The target is a phospholipase from Flavobacteriales.

Target sequence: MVFLKELFRTLRFTLLNKEIFYIVQKSNLEDRSPLIILLHGYGSNEKDLFSFKEYLPNDATIVSFRAPLELFQNMYAWYQIYFENNVKSFDEKSALVSKNLIIDKIKEIAKQYNCDDKRITLIGFSQGAILGFPIALMSNNLIKNLVALSGYVEDKIINFLSISSPNIYISHGINDDVIPCLDSKKTLQILDNNKIKYDYYEFNQGHGVNMDNLNSFLKWIKEKY

Starting binder: MKELWKKVQGAFKRLKKTLMREMKRLGLSAGQTNRILTGYFNAYQDTAVIFEALIEEEERAKQ

Computed backbone of the complex, before any changes:
């Protein structure tokens, strides 16, 4: 059993799509638009957070990435997760591969759509938020603003030796039973210990983004834009 | 091997429909749903990896 699990994890890693599919809403600006990148959660797809495009600034180029691992028809993940004897684990190698693919694709997209590479905002939900932290903190100031929705900092895929200074918005639902709110509290301690500044908000919701949460980070983005 | 894999994929699709219906009927929480679907996804992927390897082997043997 244990040998088969390690074999399946290795095989899944080799099947990981090395290219990132995306959809885009072009800016109403001809040149030097801000860029907003959307990262969906586990088992979702590029259309999920893209539903927010009507609320986001129309002078931004808005791009929603599809994660490279197809879990099932139209359901994708940045990395595989597992539950064994009530212990959650994840594929660390796939998470690091996905992180690097996202960083590279953001740079490509910023050039392709003539974006202002000093005004890149990353919005991640759930698994997308978990990846958002290492992307924003370890990519040499590529990301100006991180909006991390219902995620946490995962120690195994991040280090704090690189210096990046993004603005950071963090939010969580108080009734979230997919990713407990305590995981955000632990994230705040990690960021505090590393002298990283952030703005933190809690909302009366489960695992999701209600209108109060949406309005909150939209206001924050406009202030940090 | 391709024909067998198509039949197995169909069985997985029917199982997913049954899971979604029953989890809704029983009023499972988002956390419970996430854990069950994660197990379902892992089972599908483990099966798919094996079928894809066997199909590739069969195609090479024809050459």
């Amino acid at each position: 059993m244990v040998f088969l699990k390690e074999l399946f994890r290795t095989l899944r890693f080799t099947l990981l799509n090395k290219e990132i599919f995306y959809i885009v809403q072009k800016s109403n600006l001809e040149d030097r638009s801000p860029l907003i990148i959307l990262l969906h959660g586990y088992g979702s797809n590029e259309k999920d957070l893209f539903s927010f495009k009507e609320y986001l600034p129309n002078d931004a180029t808005i791009v929603s990435f599809r994660a490279p691992l197809e879990l099932f028809q139209n359901m994708y993940a940045w990395y595989q997760i597992y539950f064994e004897n009530n212990v959650k684990s994840f594929d660390e190698k796939s998470a690091l591969v996905s992180k690097n693919l996202i960083i590279d694709k953001i740079k490509e997209i910023a050039k392709q759509y003539n974006c202002d590479d000093k005004r890149i905002t990353l919005i991640g939900f759930s698994q997308g938020a978990i990846l958002g932290f290492p992307i924003a903190l370890m990519s040499n100031n590529l990301i100006k603003n991180l909006v991390a929705l219902s995620g946490y900092v995962e120690d195994k895929i991040i280090n704090f030796l690189s210096i990046s200074s993004p603005n950071i918005y963090i939010s969580h639902g108080i009734n979230d039973d997919v990713i407990p709110c305590l995981d955000s509290k632990k994230t705040l301690q990690i960021l505090d210990n590393n002298k990283i500044k952030y703005d933190y908000y809690e909302f009366n919701q489960g695992h999701g983004v209600n209108m109060d949460n949406l309005n909150s980070f939209l206001k924050w983005i406009k202030e940090k834009y | 091997m391709k024909e067998l894999w198509k039949k197995v994929q169909g069985a997985f699709k029917r199982l997913k429909k049954t899971l979604m219906r029953e989890m809704k009927r029983l009023g499972l929480s988002a956390g419970q749903t996430n854990r069950i679907l994660t197990g379902y996804f892992n089972a599908y992927q483990d099966t798919a990896v094996i079928f894809e390897a066997l199909i590739e082997e069969e195609e090479r043997a024809k050459q």

All structures and outcomes here are computed rather than measured, so experiments could tell a different story.

The binder's Phe41, in its second helix, rests against the target's Tyr42, Leu71, Phe72 and Met75. Would you agree with a colleague that valine in place of Phe41 weakens binding?

Result: Yes, predicted binding is far weaker, and the starting design remains the running best. Valine reaches only Leu71, probably because it is too short to span this hydrophobic patch.

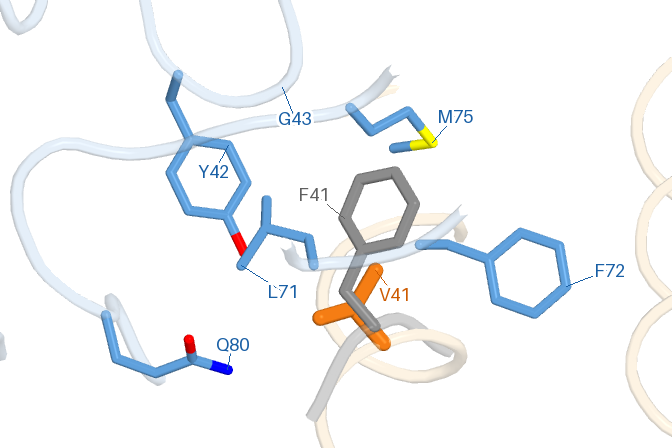
Valine in place of Phe41 near target Tyr42, Leu71, Phe72 and Met75, with the old side chain gray, the new one orange and target residues blue. Each close-up shows one of several predicted models, with close polar atoms joined by dashes; the description keeps to bonds found in a majority of the models.

Binder Asn34 touches target Val178, while binder Gln45 lies against target Leu71 and hydrogen-bonds to the backbone of Glu70 and Leu71. What is the verdict on phenylalanine in place of Asn34 with leucine in place of Gln45?

Result: Favorable, with stronger predicted binding, and this variant becomes the running best. Phe34 meets the target's Tyr42, Ile81 and Phe83 as well as Val178. Leu45 gives up the hydrogen bonds and sits against target Leu71 and Gln80. Burying more nonpolar surface likely helps, though neither substitution can be credited alone.

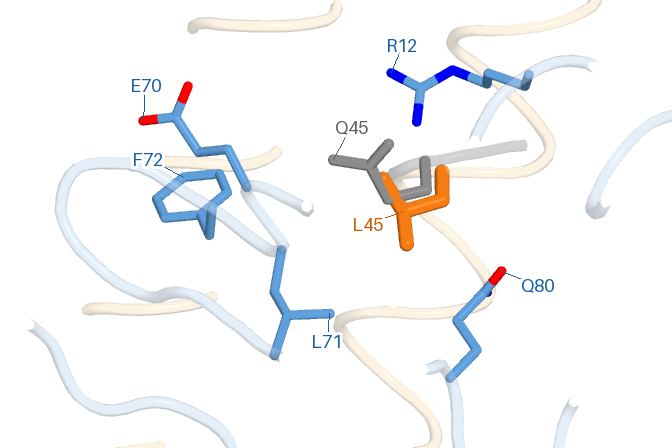
Leucine in place of Gln45, near target Glu70, Leu71 and Gln80.

Binder Arg35 leans on target Phe83 and hydrogen-bonds to target Asn86. Can you tell whether proline in place of Arg35 improves on the running best?

Result: Modelled binding is on a par, so arginine stays. Proline keeps the Phe83 contact without the hydrogen bond, and binder Thr38 loses target Tyr42. Proline often disrupts helices, but may be tolerated this early in one.

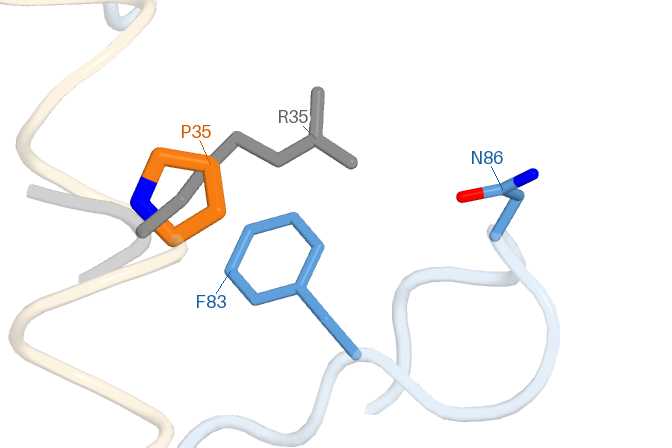
Proline in place of Arg35, near target Phe83 and Asn86.

Binder Asn42 hydrogen-bonds to the target's Gln80 and Ile81 backbone and touches its Tyr82. Is it true that glutamine in place of Asn42, with tryptophan in place of Arg35 beside target Phe83 and Asn86, binds more poorly?

Result: Yes, the prediction is far worse. Trp35 reaches target Ile81, Phe83 and Lys88, but Gln42 only grazes the target. Binder Phe34 also loses target Phe83, and binder Leu45 loses target Gln80. The longer amide may not suit the hydrogen-bond geometry, or the bulky tryptophan may disturb its neighbors.

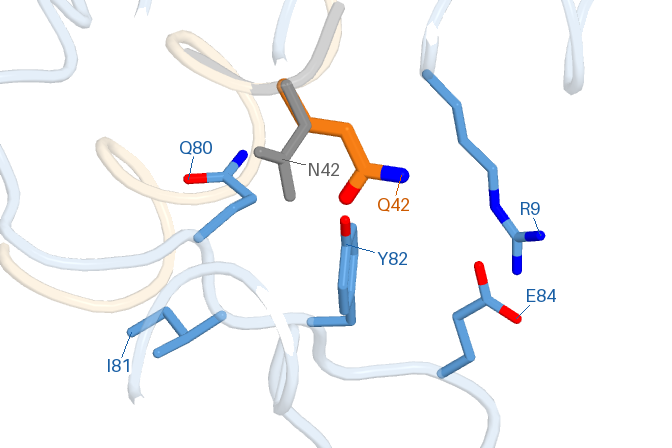
Glutamine in place of Asn42, near target Gln80, Ile81, Tyr82 and Glu84.

Lys13, in the binder's first helix, lies against target Phe72. How would you judge glutamate in place of Lys13?

Result: Indifferent, with no real predicted change, and lysine is kept. Glutamate exchanges the ring contact for a hydrogen bond to target Gln73, apparently an even trade.

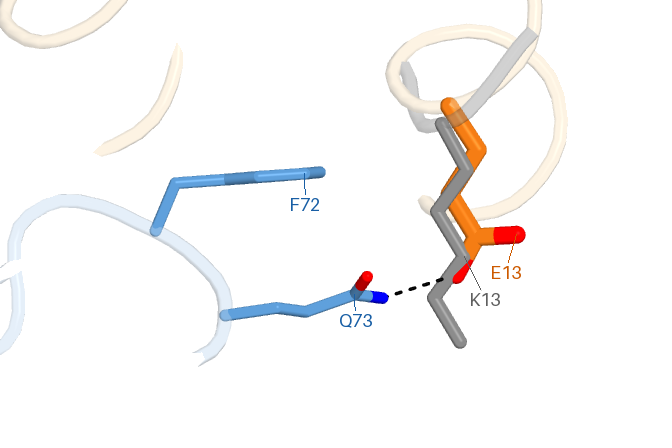
Glutamate in place of Lys13, near target Phe72 and Gln73.

Lys62, near the binder's C-terminus, has no lasting contact with the target. Does arginine in place of Lys62 improve binding?

Result: No, computed binding is comparable, and the running best stands. Arginine finds no steady partner either, which likely explains why.

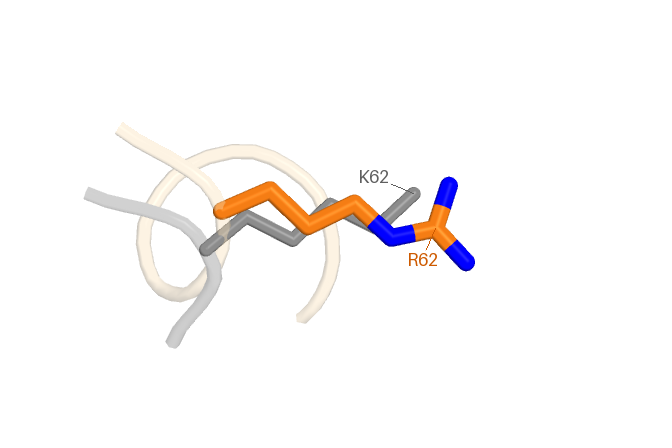
Arginine in place of Lys62, with no target residue close enough to draw.

Binder Tyr40 sits against target Phe72. A colleague expects glutamine in place of Tyr40 to bind more poorly; do you?

Result: Predicted binding is indeed far poorer. The variant cannot be placed on the target with confidence, so its contacts are unknown. A flexible, polar side chain is plausibly a poor replacement for a ring beside Phe72.

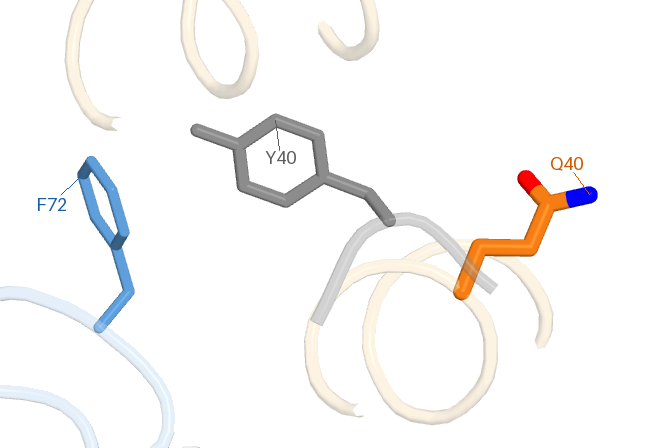
Glutamine in place of Tyr40 near target Phe72, with the variant laid onto the earlier design's pose.

Ser29, in the binder's loop, hydrogen-bonds to target Asp177, and binder Phe34 covers target Tyr42, Ile81, Phe83 and Val178. What is the verdict on arginine in place of Ser29 with aspartate in place of Phe34?

Result: Unfavorable, with much weaker predicted binding. No reliable arrangement emerges. Burying a charge in a hydrophobic patch is a likely cost, and replacing the small serine may add to it.

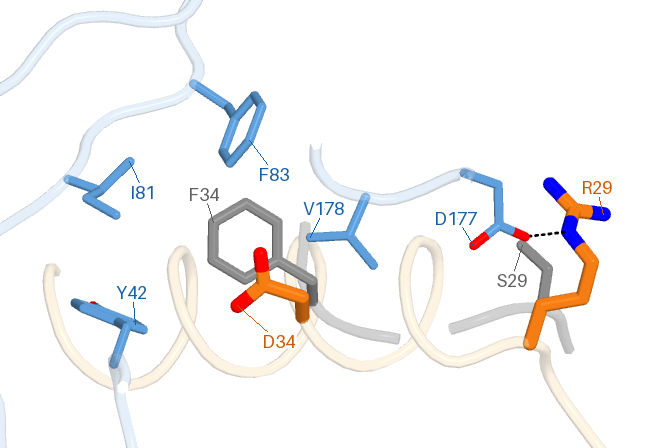
Aspartate in place of Phe34 and arginine in place of Ser29, with target Tyr42, Ile81, Phe83, Asp177 and Val178.

Binder Phe41 spans target Tyr42, Leu71, Phe72 and Met75, and binder Leu45 touches target Leu71 and Gln80. Is binding improved by valine in place of Phe41 with serine in place of Leu45?

Result: No, modelled binding declines sharply. Val41 keeps only Tyr42 and Leu71, and Ser45 merely brushes Leu71 and Gln80. The binder's Lys16, Phe34 and Val49 also lose contacts, though its Asn42 now lies against Gln80. Valine alone is already damaging in the starting design, so serine's share is unclear.

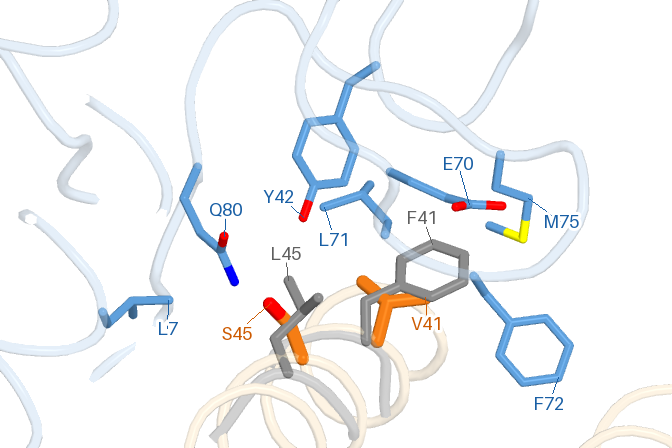
Valine in place of Phe41 and serine in place of Leu45, near target Tyr42, Leu71, Phe72, Met75 and Gln80.

Consider binder Arg35 again, with its target partners Phe83 and Asn86. Is it true that lysine in place of Arg35 weakens binding?

Result: No, predicted binding is comparable, and arginine stays. Lysine keeps Phe83 but not Asn86, while binder Val49 gains target Phe8. As with proline, the hydrogen bond looks dispensable.

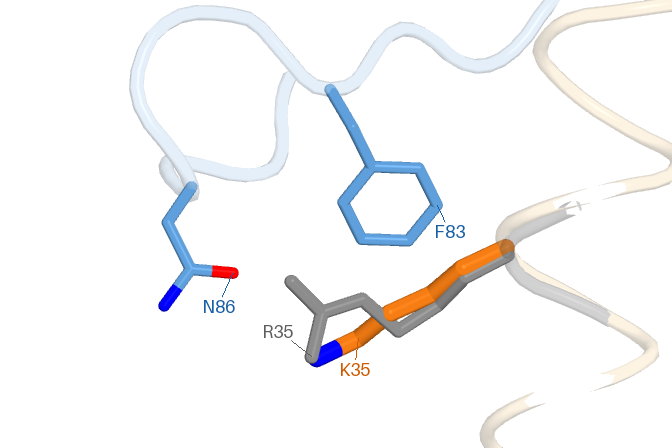
Lysine in place of Arg35, near target Phe83 and Asn86.

The binder's Tyr40 and Phe41 both meet target Phe72, and Phe41 extends to target Tyr42, Leu71 and Met75. How would you judge threonine in place of Tyr40 with proline in place of Phe41?

Result: Unfavorable, with far weaker computed binding. The complex is too uncertain to read contacts from. Losing both rings probably strips away key packing, and a mid-helix proline may also distort the backbone.

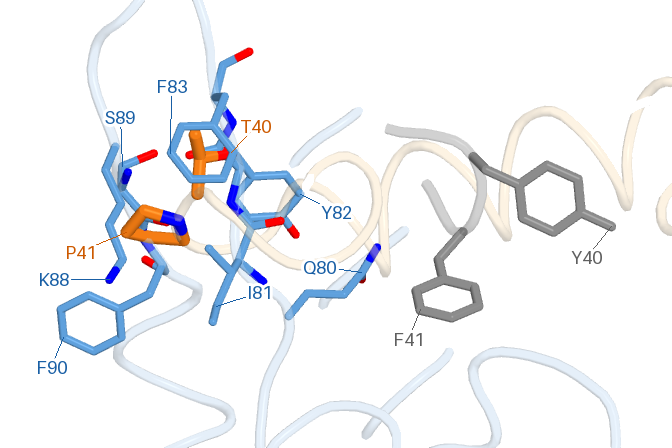
Proline in place of Phe41 and threonine in place of Tyr40, laid onto the earlier design's pose, with target residues including Gln80, Ile81, Tyr82 and Phe83.

Binder Lys13 touches target Phe72, and binder Arg35 engages target Phe83 and Asn86. Does histidine in place of Lys13 with aspartate in place of Arg35 improve on the running best?

Result: No, predicted binding declines. His13 keeps Phe72, and Asp35 keeps Phe83 while forming a salt bridge with target Lys88. However, binder Phe34 loses target Phe83 and binder Leu45 loses target Gln80. The lost packing may outweigh the new charge pair, though either substitution could be responsible.

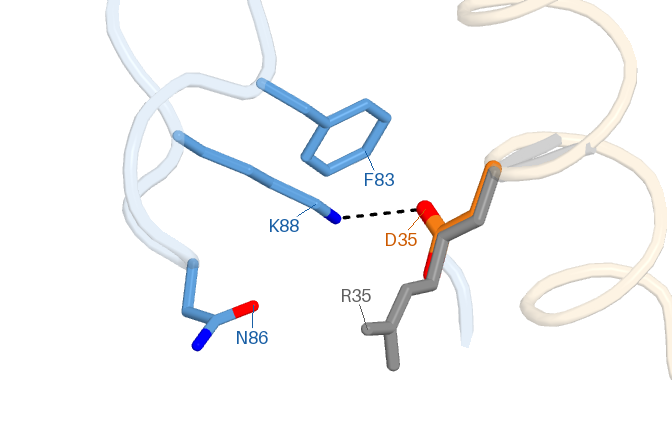
Aspartate in place of Arg35, near target Phe83, Asn86 and Lys88.

Binder Leu45 rests on target Leu71 and Gln80, and binder Glu52 forms a salt bridge with target Arg12. Would you share a colleague's view that valine in place of Leu45 with tyrosine in place of Glu52 binds more poorly?

Result: Yes, expected binding is much poorer, and no trustworthy placement is found. Valine is shorter and less suited to helices, and tyrosine cannot keep the salt bridge. Either loss might matter.

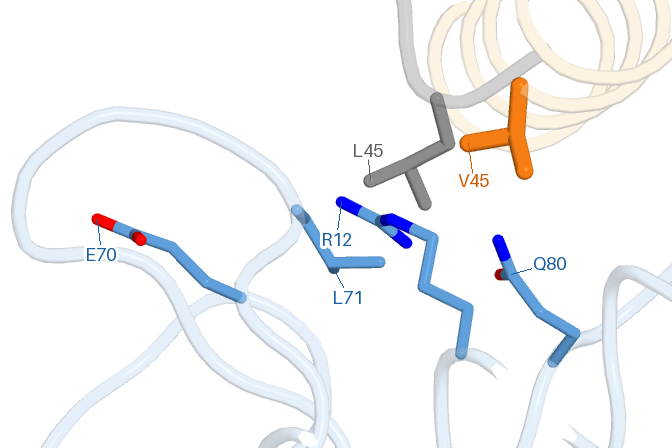
Valine in place of Leu45, with target Arg12, Glu70, Leu71 and Gln80.

The ring of binder Tyr40 lies against target Phe72. What is the verdict on phenylalanine in place of Tyr40?

Result: Favorable, with stronger predicted binding, and this variant becomes the running best. Phe40 touches the same Phe72, so the contacts do not explain the gain. Taken with the glutamine variant, it suggests that a nonpolar ring suits this spot.

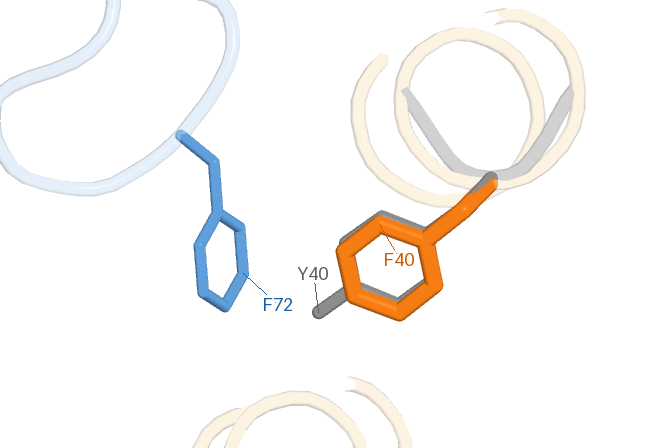
Phenylalanine in place of Tyr40, near target Phe72.

Binder Ala30 only skims target Asp177 and Val178. Can you tell whether serine in place of Ala30 improves binding?

Result: Modelled binding is on a par, so alanine stays. Serine remains just as peripheral, and contacts lost by the binder's Lys13, Asn42 and Leu45 carry no evident cost.

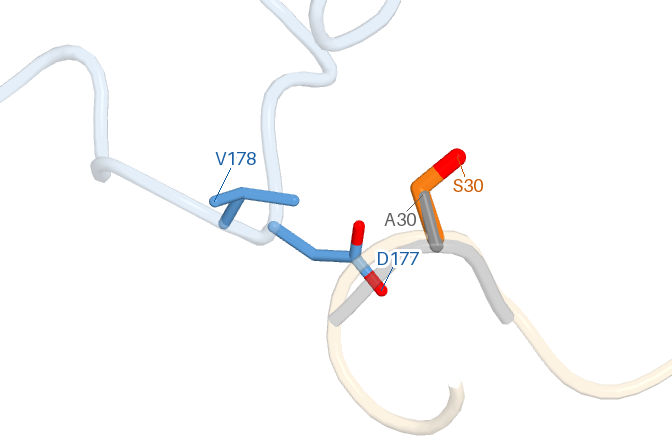
Serine in place of Ala30, near target Asp177 and Val178.

Binder Ala53 has no consistent target partner. Is it true that glutamate in place of Ala53 weakens binding?

Result: No, predicted binding is comparable, and the substitution is not kept. Glu53 reaches target Phe8 while binder Val49 loses target Arg12, changes that may offset each other.

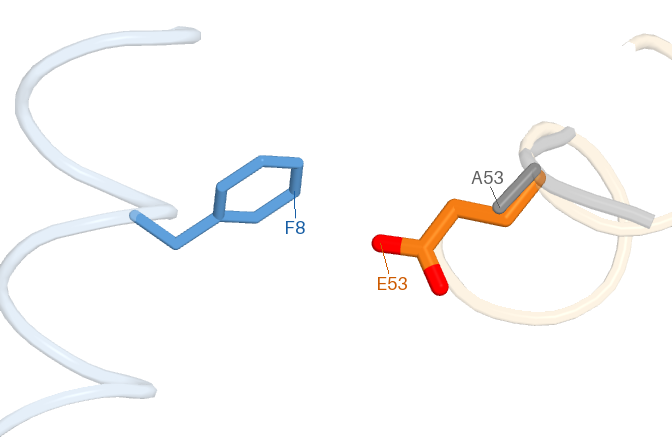
Glutamate in place of Ala53, near target Phe8.

Binder Lys16 lies along target Phe72 and Met75, and binder Ala30 brushes target Asp177 and Val178. How would you judge tyrosine in place of Lys16 with serine in place of Ala30?

Result: Indifferent, with no real change in computed binding, and neither is kept. Both positions retain their partners, while binder Lys13 loses Phe72. The ring seems to add little to what lysine's hydrocarbon stem provides.

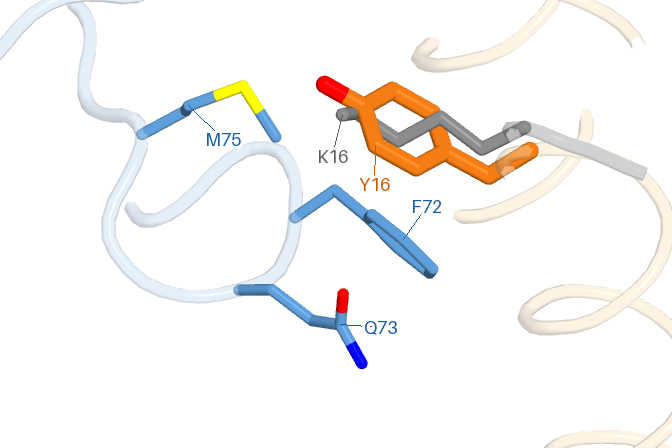
Tyrosine in place of Lys16, near target Phe72, Gln73 and Met75.

The overall best design carries phenylalanine in place of Asn34, phenylalanine in place of Tyr40 and leucine in place of Gln45. It is predicted to bind far better than the start, with a confidently modelled interface.

Final binder: MKELWKKVQGAFKRLKKTLMREMKRLGLSAGQTFRILTGFFNAYLDTAVIFEALIEEEERAKQ

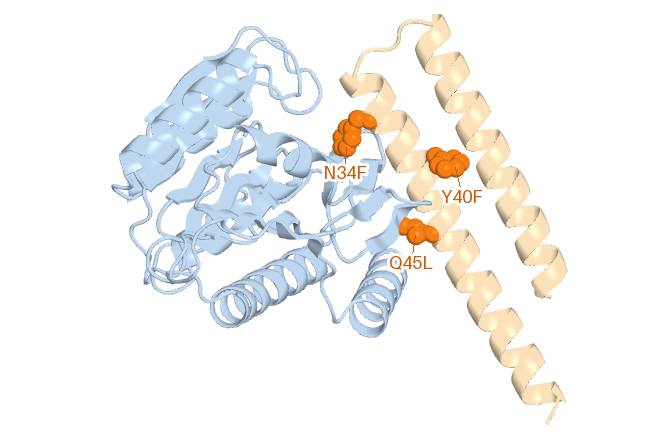
The final complex, with the target pale blue, the binder pale orange and side chains that differ from the start as orange spheres.

The predictions favor large nonpolar side chains along the binder's second helix. Phe34 covers the target's Tyr42, Ile81, Phe83 and Val178. Binder Phe40 and Phe41 both meet target Phe72, with Phe41 extending to target Tyr42, Leu71 and Met75, and binder Leu45 sits against target Leu71 and Gln80.

Around this core, the best design keeps short hydrogen-bonding side chains at binder Ser29 and Asn42, although neither is tested alone. Binder positions 13, 16, 30, 35, 53 and 62 tolerate some substitutions without predicted gain.

Above all, the predictions argue against losing the rings at binder positions 40 and 41. Paired substitutions suggest, less firmly, avoiding a charge at 34, a smaller side chain at 45, and new edge contacts that come at the expense of core packing.